The target is a DivIVA domain-containing protein from Streptosporangiaceae.

Target sequence: MRDRHLVDDVNEPASRYAFDVVMRGYDRHLVHDLLQRVEKTLTGTANELERITPDAIRMAKLKVAFRGYHRSQVDAALLDCVRRLEKA

Starting nanobody (VHH), numbered sequentially along the chain: QVQLQESGGGLVQPGGSLRLSCAASGSTSSIIRMGWYRQDPGKGRELVALIYDFGEIKYAGSVKGRFTISRDNAKNTVYLEMSSLKPEDTAVYYCNAVSVDDDGRKYSFWGQGTQVTVSS

Folding the sequences together gives this model.
């Protein structure tokens, strides 16, 4: 049975994106942090440390973990994040 | 659990250079970012430079063009190359690391600090 990794705070809204956990996928903690920064940037709640740009996402080199998020699913989500940030 | 060991501080003349090092040990695979902060007596800690595991770098405006942060992933060590040092750069410099646990909670870890003094 595939594991689905949930967002880390049970009191937060459900994540816009969901990913399968697979062998040799992207590091789940890095993906989660990056997506959280995108959402904070879009809602205007990011501080200077948290703010992220489309170029930072395009240049990100996410490490691969033994168990991580499905790479093509994450890549699609990150492309969507870039488009959302550019429309903002 | 992450332990941070800073080194490289000291006394230097204005215009001089120093290189700070911060070696991380313990549960280093969960670290998502590392950086340097500095603190004047009686003030809060101020961000100097930050490096994310995926490669993004941020600098305080006051140090852009003079300081360079870098990371040696094999050694879990972050460096701060400081050049064109000014008296106002005098401070205790602290290494910081942020990790994420299995529950997705973030934790901040600090080194003991290293003194940088820029004095004529």
């Amino acid at each position: 049975m595939r594991d689905r990794h949930l967002v880390d705070d049970v009191n937060e809204p459900a994540s816009r994106y969901a990913f399968d956990v697979v062998m040799r996928g992207y590091d789940r903690h890095l993906v989660h942090d990056l997506l959280q920064r995108v959402e904070k940037t879009l809602t205007g709640t990011a501080n200077e440390l948290e703010r992220i740009t489309p170029d930072a996402i395009r240049m990100a080199k996410l490490k691969v973990a033994f168990r991580g998020y499905h790479r093509s699913q994450v890549d699609a989500a990150l492309l969507d994040c870039v488009r959302r940030l550019e429309k903002a | 659990q992450v332990q941070l060991q800073e080194s490289g501080g000291g006394l230097v003349q204005p215009g001089g250079s120093l290189r700070l090092s911060c070696a991380a040990s313990g549960s280093t695979s969960s670290i998502i970012r590392m950086g340097w902060y500095r603190q004047d007596p009686g003030k809060g800690r101020e961000l100097v430079a930050l490096i994310y595991d995926f490669g993004e770098i941020k600098y305080a405006g006051s140090v852009k063009g003079r300081f360079t942060i870098s990371r040696d992933n094999a050694k879990n060590t972050v460096y701060l190359e400081m050049s064109s040092l000014k008296p106002e750069d005098t401070a205790v410099y602290y290494c910081n690391a942020v990790s994420v646990d299995d529950d997705g909670r973030k934790y901040s870890f600090w080194g003991q600090g290293t003194q940088v003094t820029v004095s004529s």

All structures and binding effects are computed, and none has been measured experimentally.

## Step 1: S29->W

Binder S29, in CDR1, has no assignable contacts because the starting design cannot be placed reliably on the target. With S29->W, predicted binding goes up, and the variant becomes the parent, the best design so far. The W29 backbone hydrogen-bonds to target K63, which does not explain the preference for tryptophan.

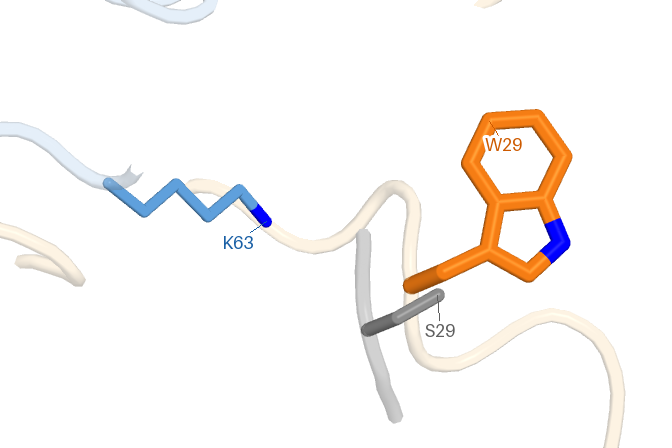
S29->W near target K63, with the old side chain gray, the new one orange and the target blue. Here and below, any dashes link polar atoms that lie close in one sampled model; the description keeps to bonds found in a majority of the models.

## Step 2: K106->E

Binder K106, in CDR3, forms a salt bridge with target D33. Of the parent and the K106->E variant, the better predicted binder is the parent, which is kept. The variant has no dependable binding mode, plausibly because glutamate repels D33.

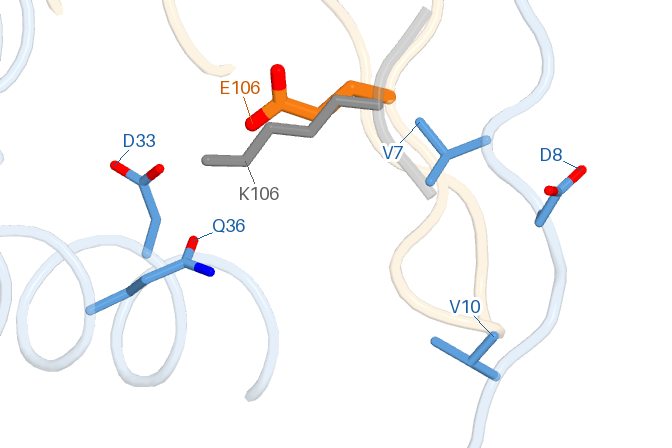
K106->E with target V7, D8, D33 and Q36.

## Step 3: Y107->L

Binder Y107, in CDR3, makes no consistent target contact. As far as predicted binding goes, Y107->L is neutral, and the parent stays. Leucine also finds no stable partner. A backbone hydrogen bond from binder D101 to target H29 disappears at no evident cost.

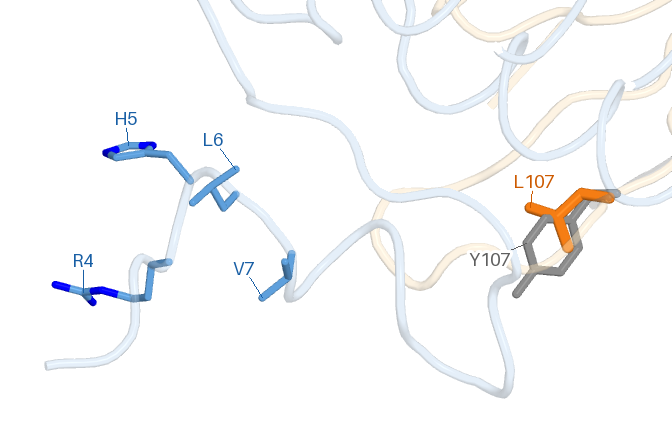
Y107->L beside target R4, H5, L6 and V7.

## Step 4: Y107->I

The same unengaged tyrosine becomes isoleucine. The prediction for Y107->I is probably no real difference in affinity, and it is not adopted. I107 rests against target R4, a contact that apparently adds little.

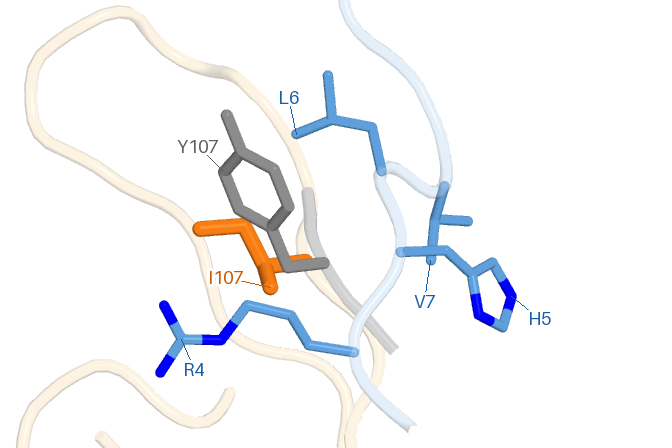
Y107->I beside target R4, H5, L6 and V7.

## Step 5: R105->E

This mutation reverses the charge of binder R105, a CDR3 residue with no persistent target partner. Our model suggests that R105->E does not affect recognition, so the parent stands. E105 is equally unengaged, which may explain the tolerance. Binder D101 again loses its bond to target H29.

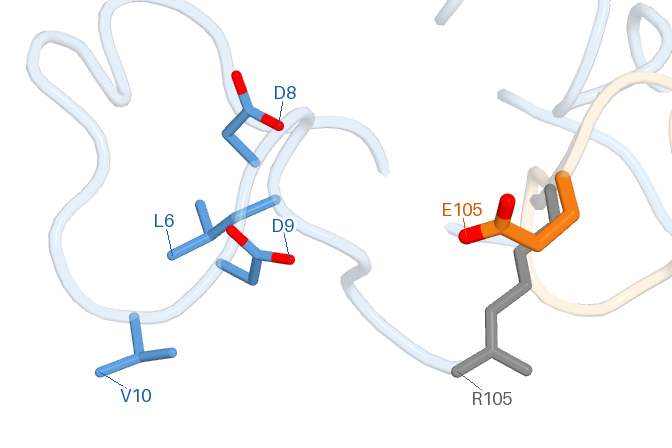
R105->E with target L6, D8, D9 and V10.

## Step 6: Y52->I

Binder Y52, in CDR2, lies against target R37 and hydrogen-bonds to the backbone of target L49. With Y52->I, predicted binding drops sharply, and the mutation is discarded. The variant cannot be placed reliably. A short, branched side chain probably cannot replace the flat ring against arginine.

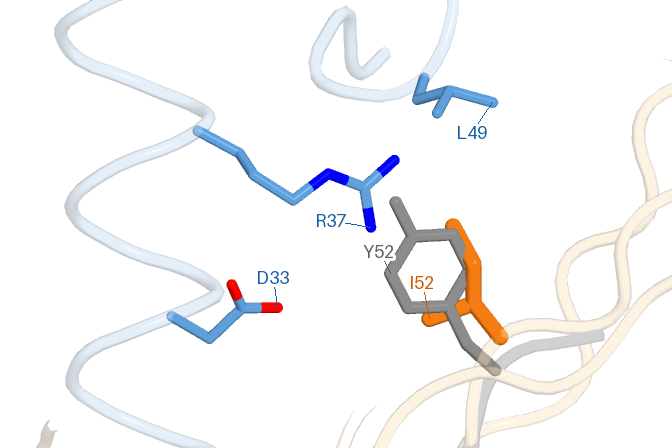
Y52->I with target D33, R37 and L49.

## Step 7: V100->P

Binder V100, in CDR3, contacts target H29. Between the parent and V100->P, the better predicted binder by far is the variant, which becomes the parent. Proline keeps the H29 contact, and binder Y107 now meets target H5. Binder D53 stops packing against target K63, and the bond from binder D101 to H29 is lost. Proline may restrict the loop to a shape that suits the target.

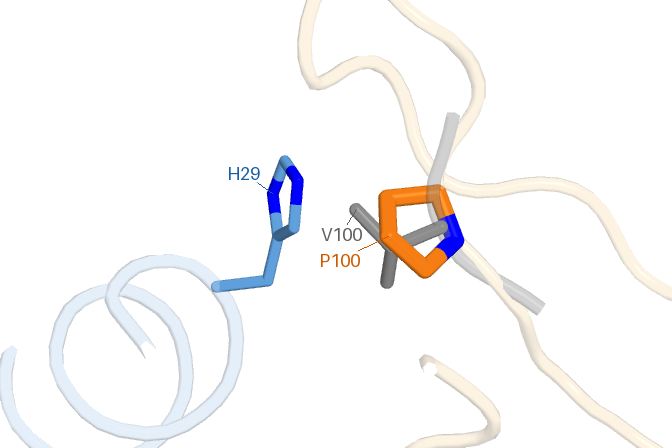
V100->P against target H29.

## Step 8: K106->E

In this parent, binder K106 packs against and forms salt bridges with target D8 and D33, hydrogen-bonds to Q36, and pairs backbones with V7. For predicted binding, K106->E is strongly detrimental and is not kept. Of those interactions only the backbone bond survives, and the carboxylate sits near D33, suggesting that repulsion replaces attraction.

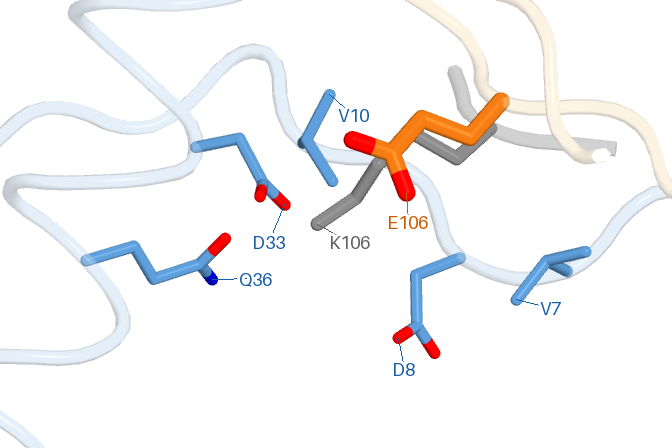
K106->E among target V7, D8, D33 and Q36.

## Step 9: Y52->F + D53->G + F54->G

In CDR2, binder Y52 contacts target R37 and the L49 backbone. Binder D53 touches target L30 and forms a salt bridge with K63, while binder F54 lies against target L34 and A60 and pairs backbones with K61. The computed result is probably a gain in affinity, and all three mutations are carried forward.

F52 keeps the R37 contact, G53 only grazes target L30 and K61, and G54 retains the backbone bond. Binder K58 now bonds to the L49 backbone in place of the tyrosine, while binder K106 loses its salt bridge to target D8. The glycines may let the loop settle more comfortably, but no single mutation can be credited.

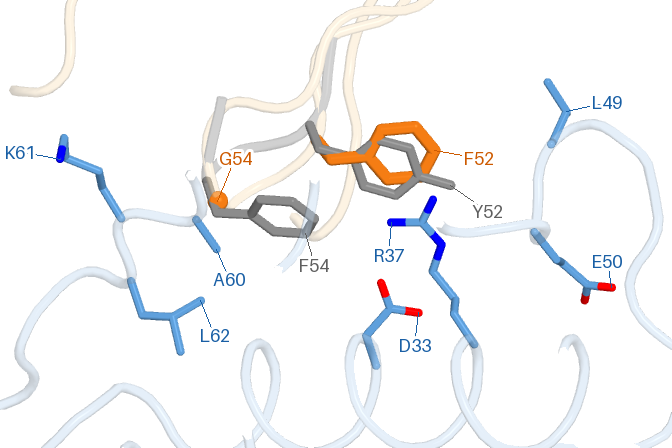
Y52->F + F54->G with target R37, L49, A60 and K61.

## Step 10: G54->N

Binder G54 pairs its backbone with that of target K61. Our model suggests that G54->N greatly hinders recognition, so glycine stays. Asparagine keeps the bond and adds contact with target A60, so the contacts do not explain the loss. This loop may need the small size or backbone freedom of glycine.

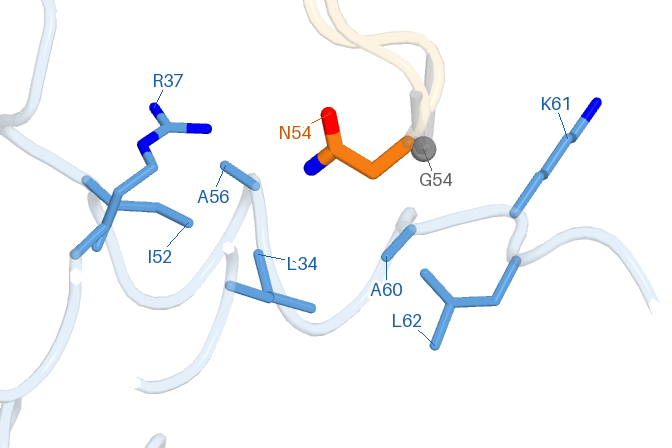
G54->N near target L34, A60 and K61.

## Step 11: F52->E + G104->F + F109->Y

Binder F52 rests on target R37. In CDR3, G104 brushes target V10 and F109 contacts target R4. When all three mutations are made, predicted binding falls steeply, and the parent is retained. No reliable complex emerges. Losing the ring at 52 is a plausible cause, given step 6, but the CDR3 mutations may contribute.

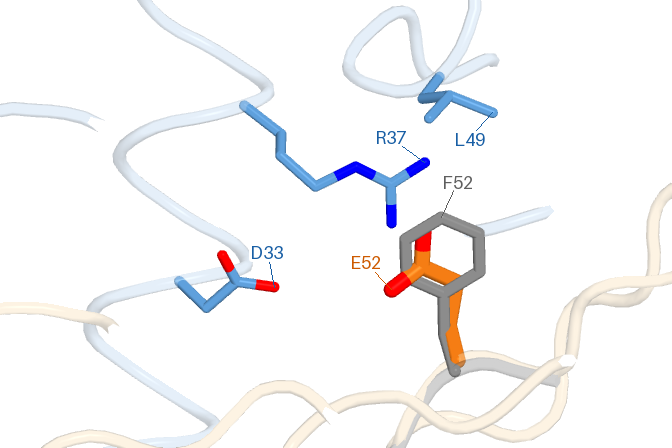
F52->E, with the variant overlaid on the parent's pose, near target D33, R37 and L49.

## Step 12: K106->H

Binder K106 pairs backbones with target V7, touches D8, forms a salt bridge with D33 and hydrogen-bonds to Q36. Of the parent and K106->H, neither is predicted to bind better, and lysine stays. Histidine makes backbone bonds with target V7 and D8, contacts D8 and H29, and hydrogen-bonds to H29. Binder D101 gains a salt bridge with target R4. These additions may offset the lost D33 and Q36 interactions.

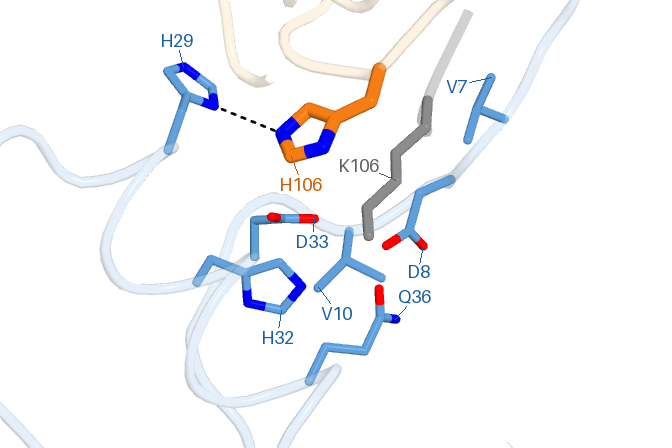
K106->H with target V7, D8, H29, D33 and Q36.

## Step 13: K106->Y

The same lysine, engaging target V7, D8, D33 and Q36, becomes tyrosine. In terms of predicted binding, K106->Y is detrimental and is dropped. Y106 keeps the V7 bond, touches target V10, N11, H29 and H32, and hydrogen-bonds to N11 and H29. Binder R33 and D101 gain salt bridges to target D33 and R4, respectively, and binder K58 meets target L49, but binder S30 loses its bond to target D27. The larger ring may shift the interface unfavorably despite the added contacts.

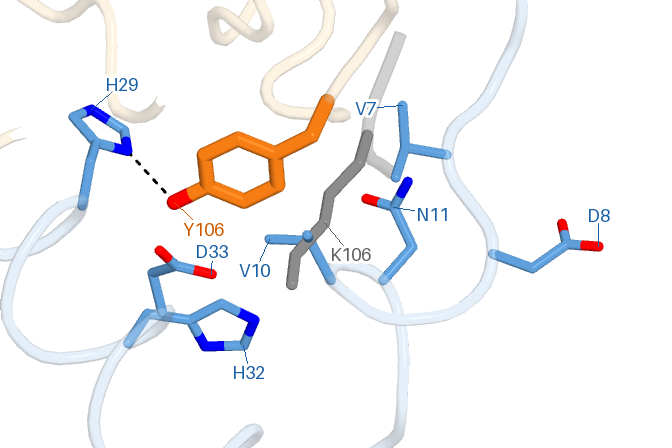
K106->Y with target V7, V10, N11, H29 and H32.

## Step 14: I32->R + G104->A + Y107->Q

Binder I32, in CDR1, lies against target L30 and D33. Binder G104 skims target V10, and binder Y107 now covers target R4, H5 and L6. The modelled outcome is probably a large loss in affinity, leaving the parent unchanged. The variant finds no dependable placement. Arginine may fit poorly against L30, and glutamine may forfeit the ring's packing, but the effects cannot be separated.

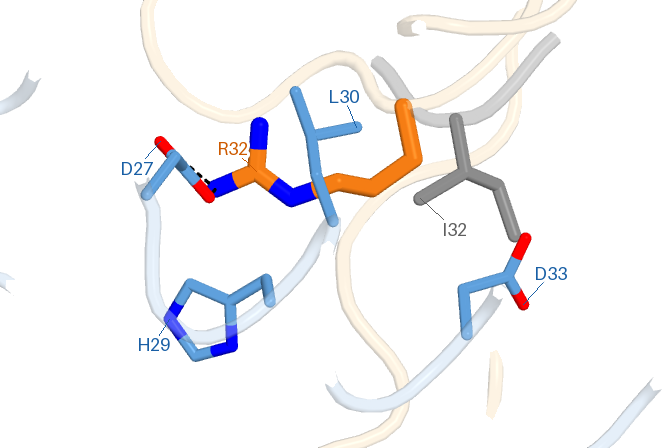
I32->R with target D27, H29, L30 and D33.

## Step 15: F52->Y + G54->F + E56->D

Binder F52 contacts target R37, and binder G54 bonds to target K61. E56, also in CDR2, forms a salt bridge with R37 and touches target A56. Our model suggests that the combination severely hinders recognition, and it is rejected.

Y52 regains its bond to target L49, F54 keeps the K61 bond and contacts target L34, R37, I52 and A60, and D56 preserves the glutamate's interactions. However, binder K58 loses its bonds to the target E48 and L49 backbones, and binder S30 its bond to target D27. Bulk at 54 may displace the loop, consistent with step 10, although it is not isolated here.

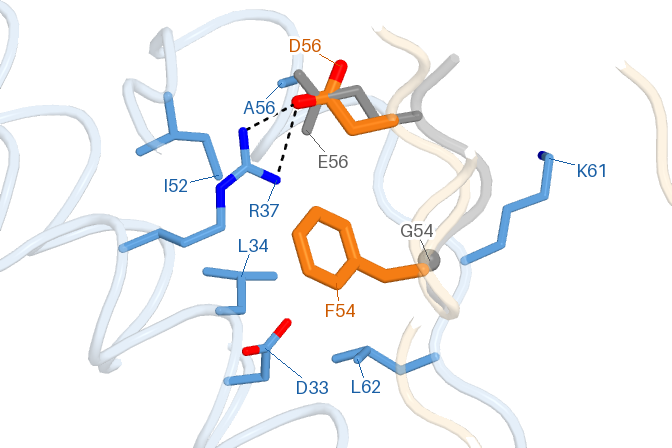
G54->F + E56->D with target L34, R37, I52, A56 and K61.

## Step 16: S30->Y

Binder S30, in CDR1, hydrogen-bonds to target D27 and touches H29. If S30->Y is made, predicted binding goes down, so serine stays. Tyrosine keeps the H29 contact but loses the D27 bond, probably because its hydroxyl lies too far out. A new salt bridge between binder D101 and target R4 apparently fails to compensate.

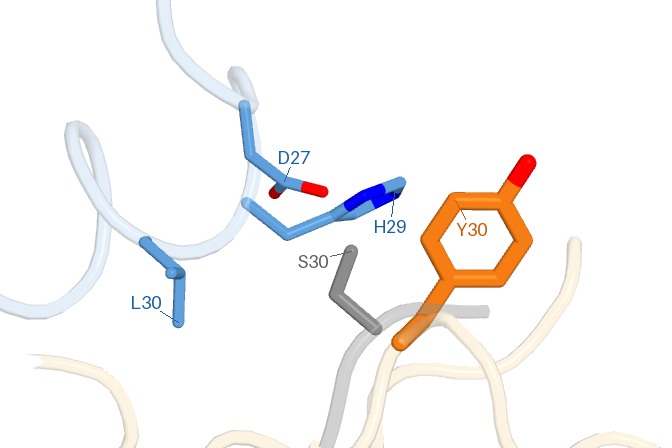
S30->Y beside target D27, H29 and L30.

## Best design and target preferences

The best design comes from step 9 and carries S29->W + Y52->F + D53->G + F54->G + V100->P. It is predicted to bind far better than the starting nanobody, with a confidently modelled interface.

Final sequence: QVQLQESGGGLVQPGGSLRLSCAASGSTWSIIRMGWYRQDPGKGRELVALIFGGGEIKYAGSVKGRFTISRDNAKNTVYLEMSSLKPEDTAVYYCNAVSPDDDGRKYSFWGQGTQVTVSS

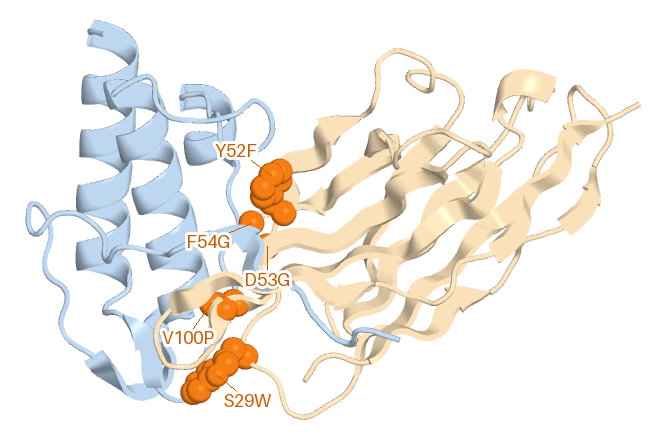
The final complex, with the target pale blue, the binder pale orange and side chains that differ from the start as orange spheres.

In binder CDR1, the predictions favor tryptophan at 29 and a small hydrogen-bond donor at 30 for target D27. Nonpolar I32 covers target L30, though it is never varied alone.

In CDR2, they favor an aromatic ring at 52 against target R37 and glycine at 54 beside the target K61 backbone. Acidic E56 pairs with R37, and binder K58 bonds to the backbone of target E48, L49 and R51.

In CDR3, they favor proline at 100 against target H29, and lysine or histidine at 106. The backbones of binder 106 and 108 pair with the target strand at V7 and H5, with binder Y107 and F109 packed alongside.

The predictions argue against an acid or tyrosine at binder 106, removing the ring at 52, bulk at 30, and adding a side chain at 54 once 53 is glycine. Extra contacts alone do not ensure better predicted binding.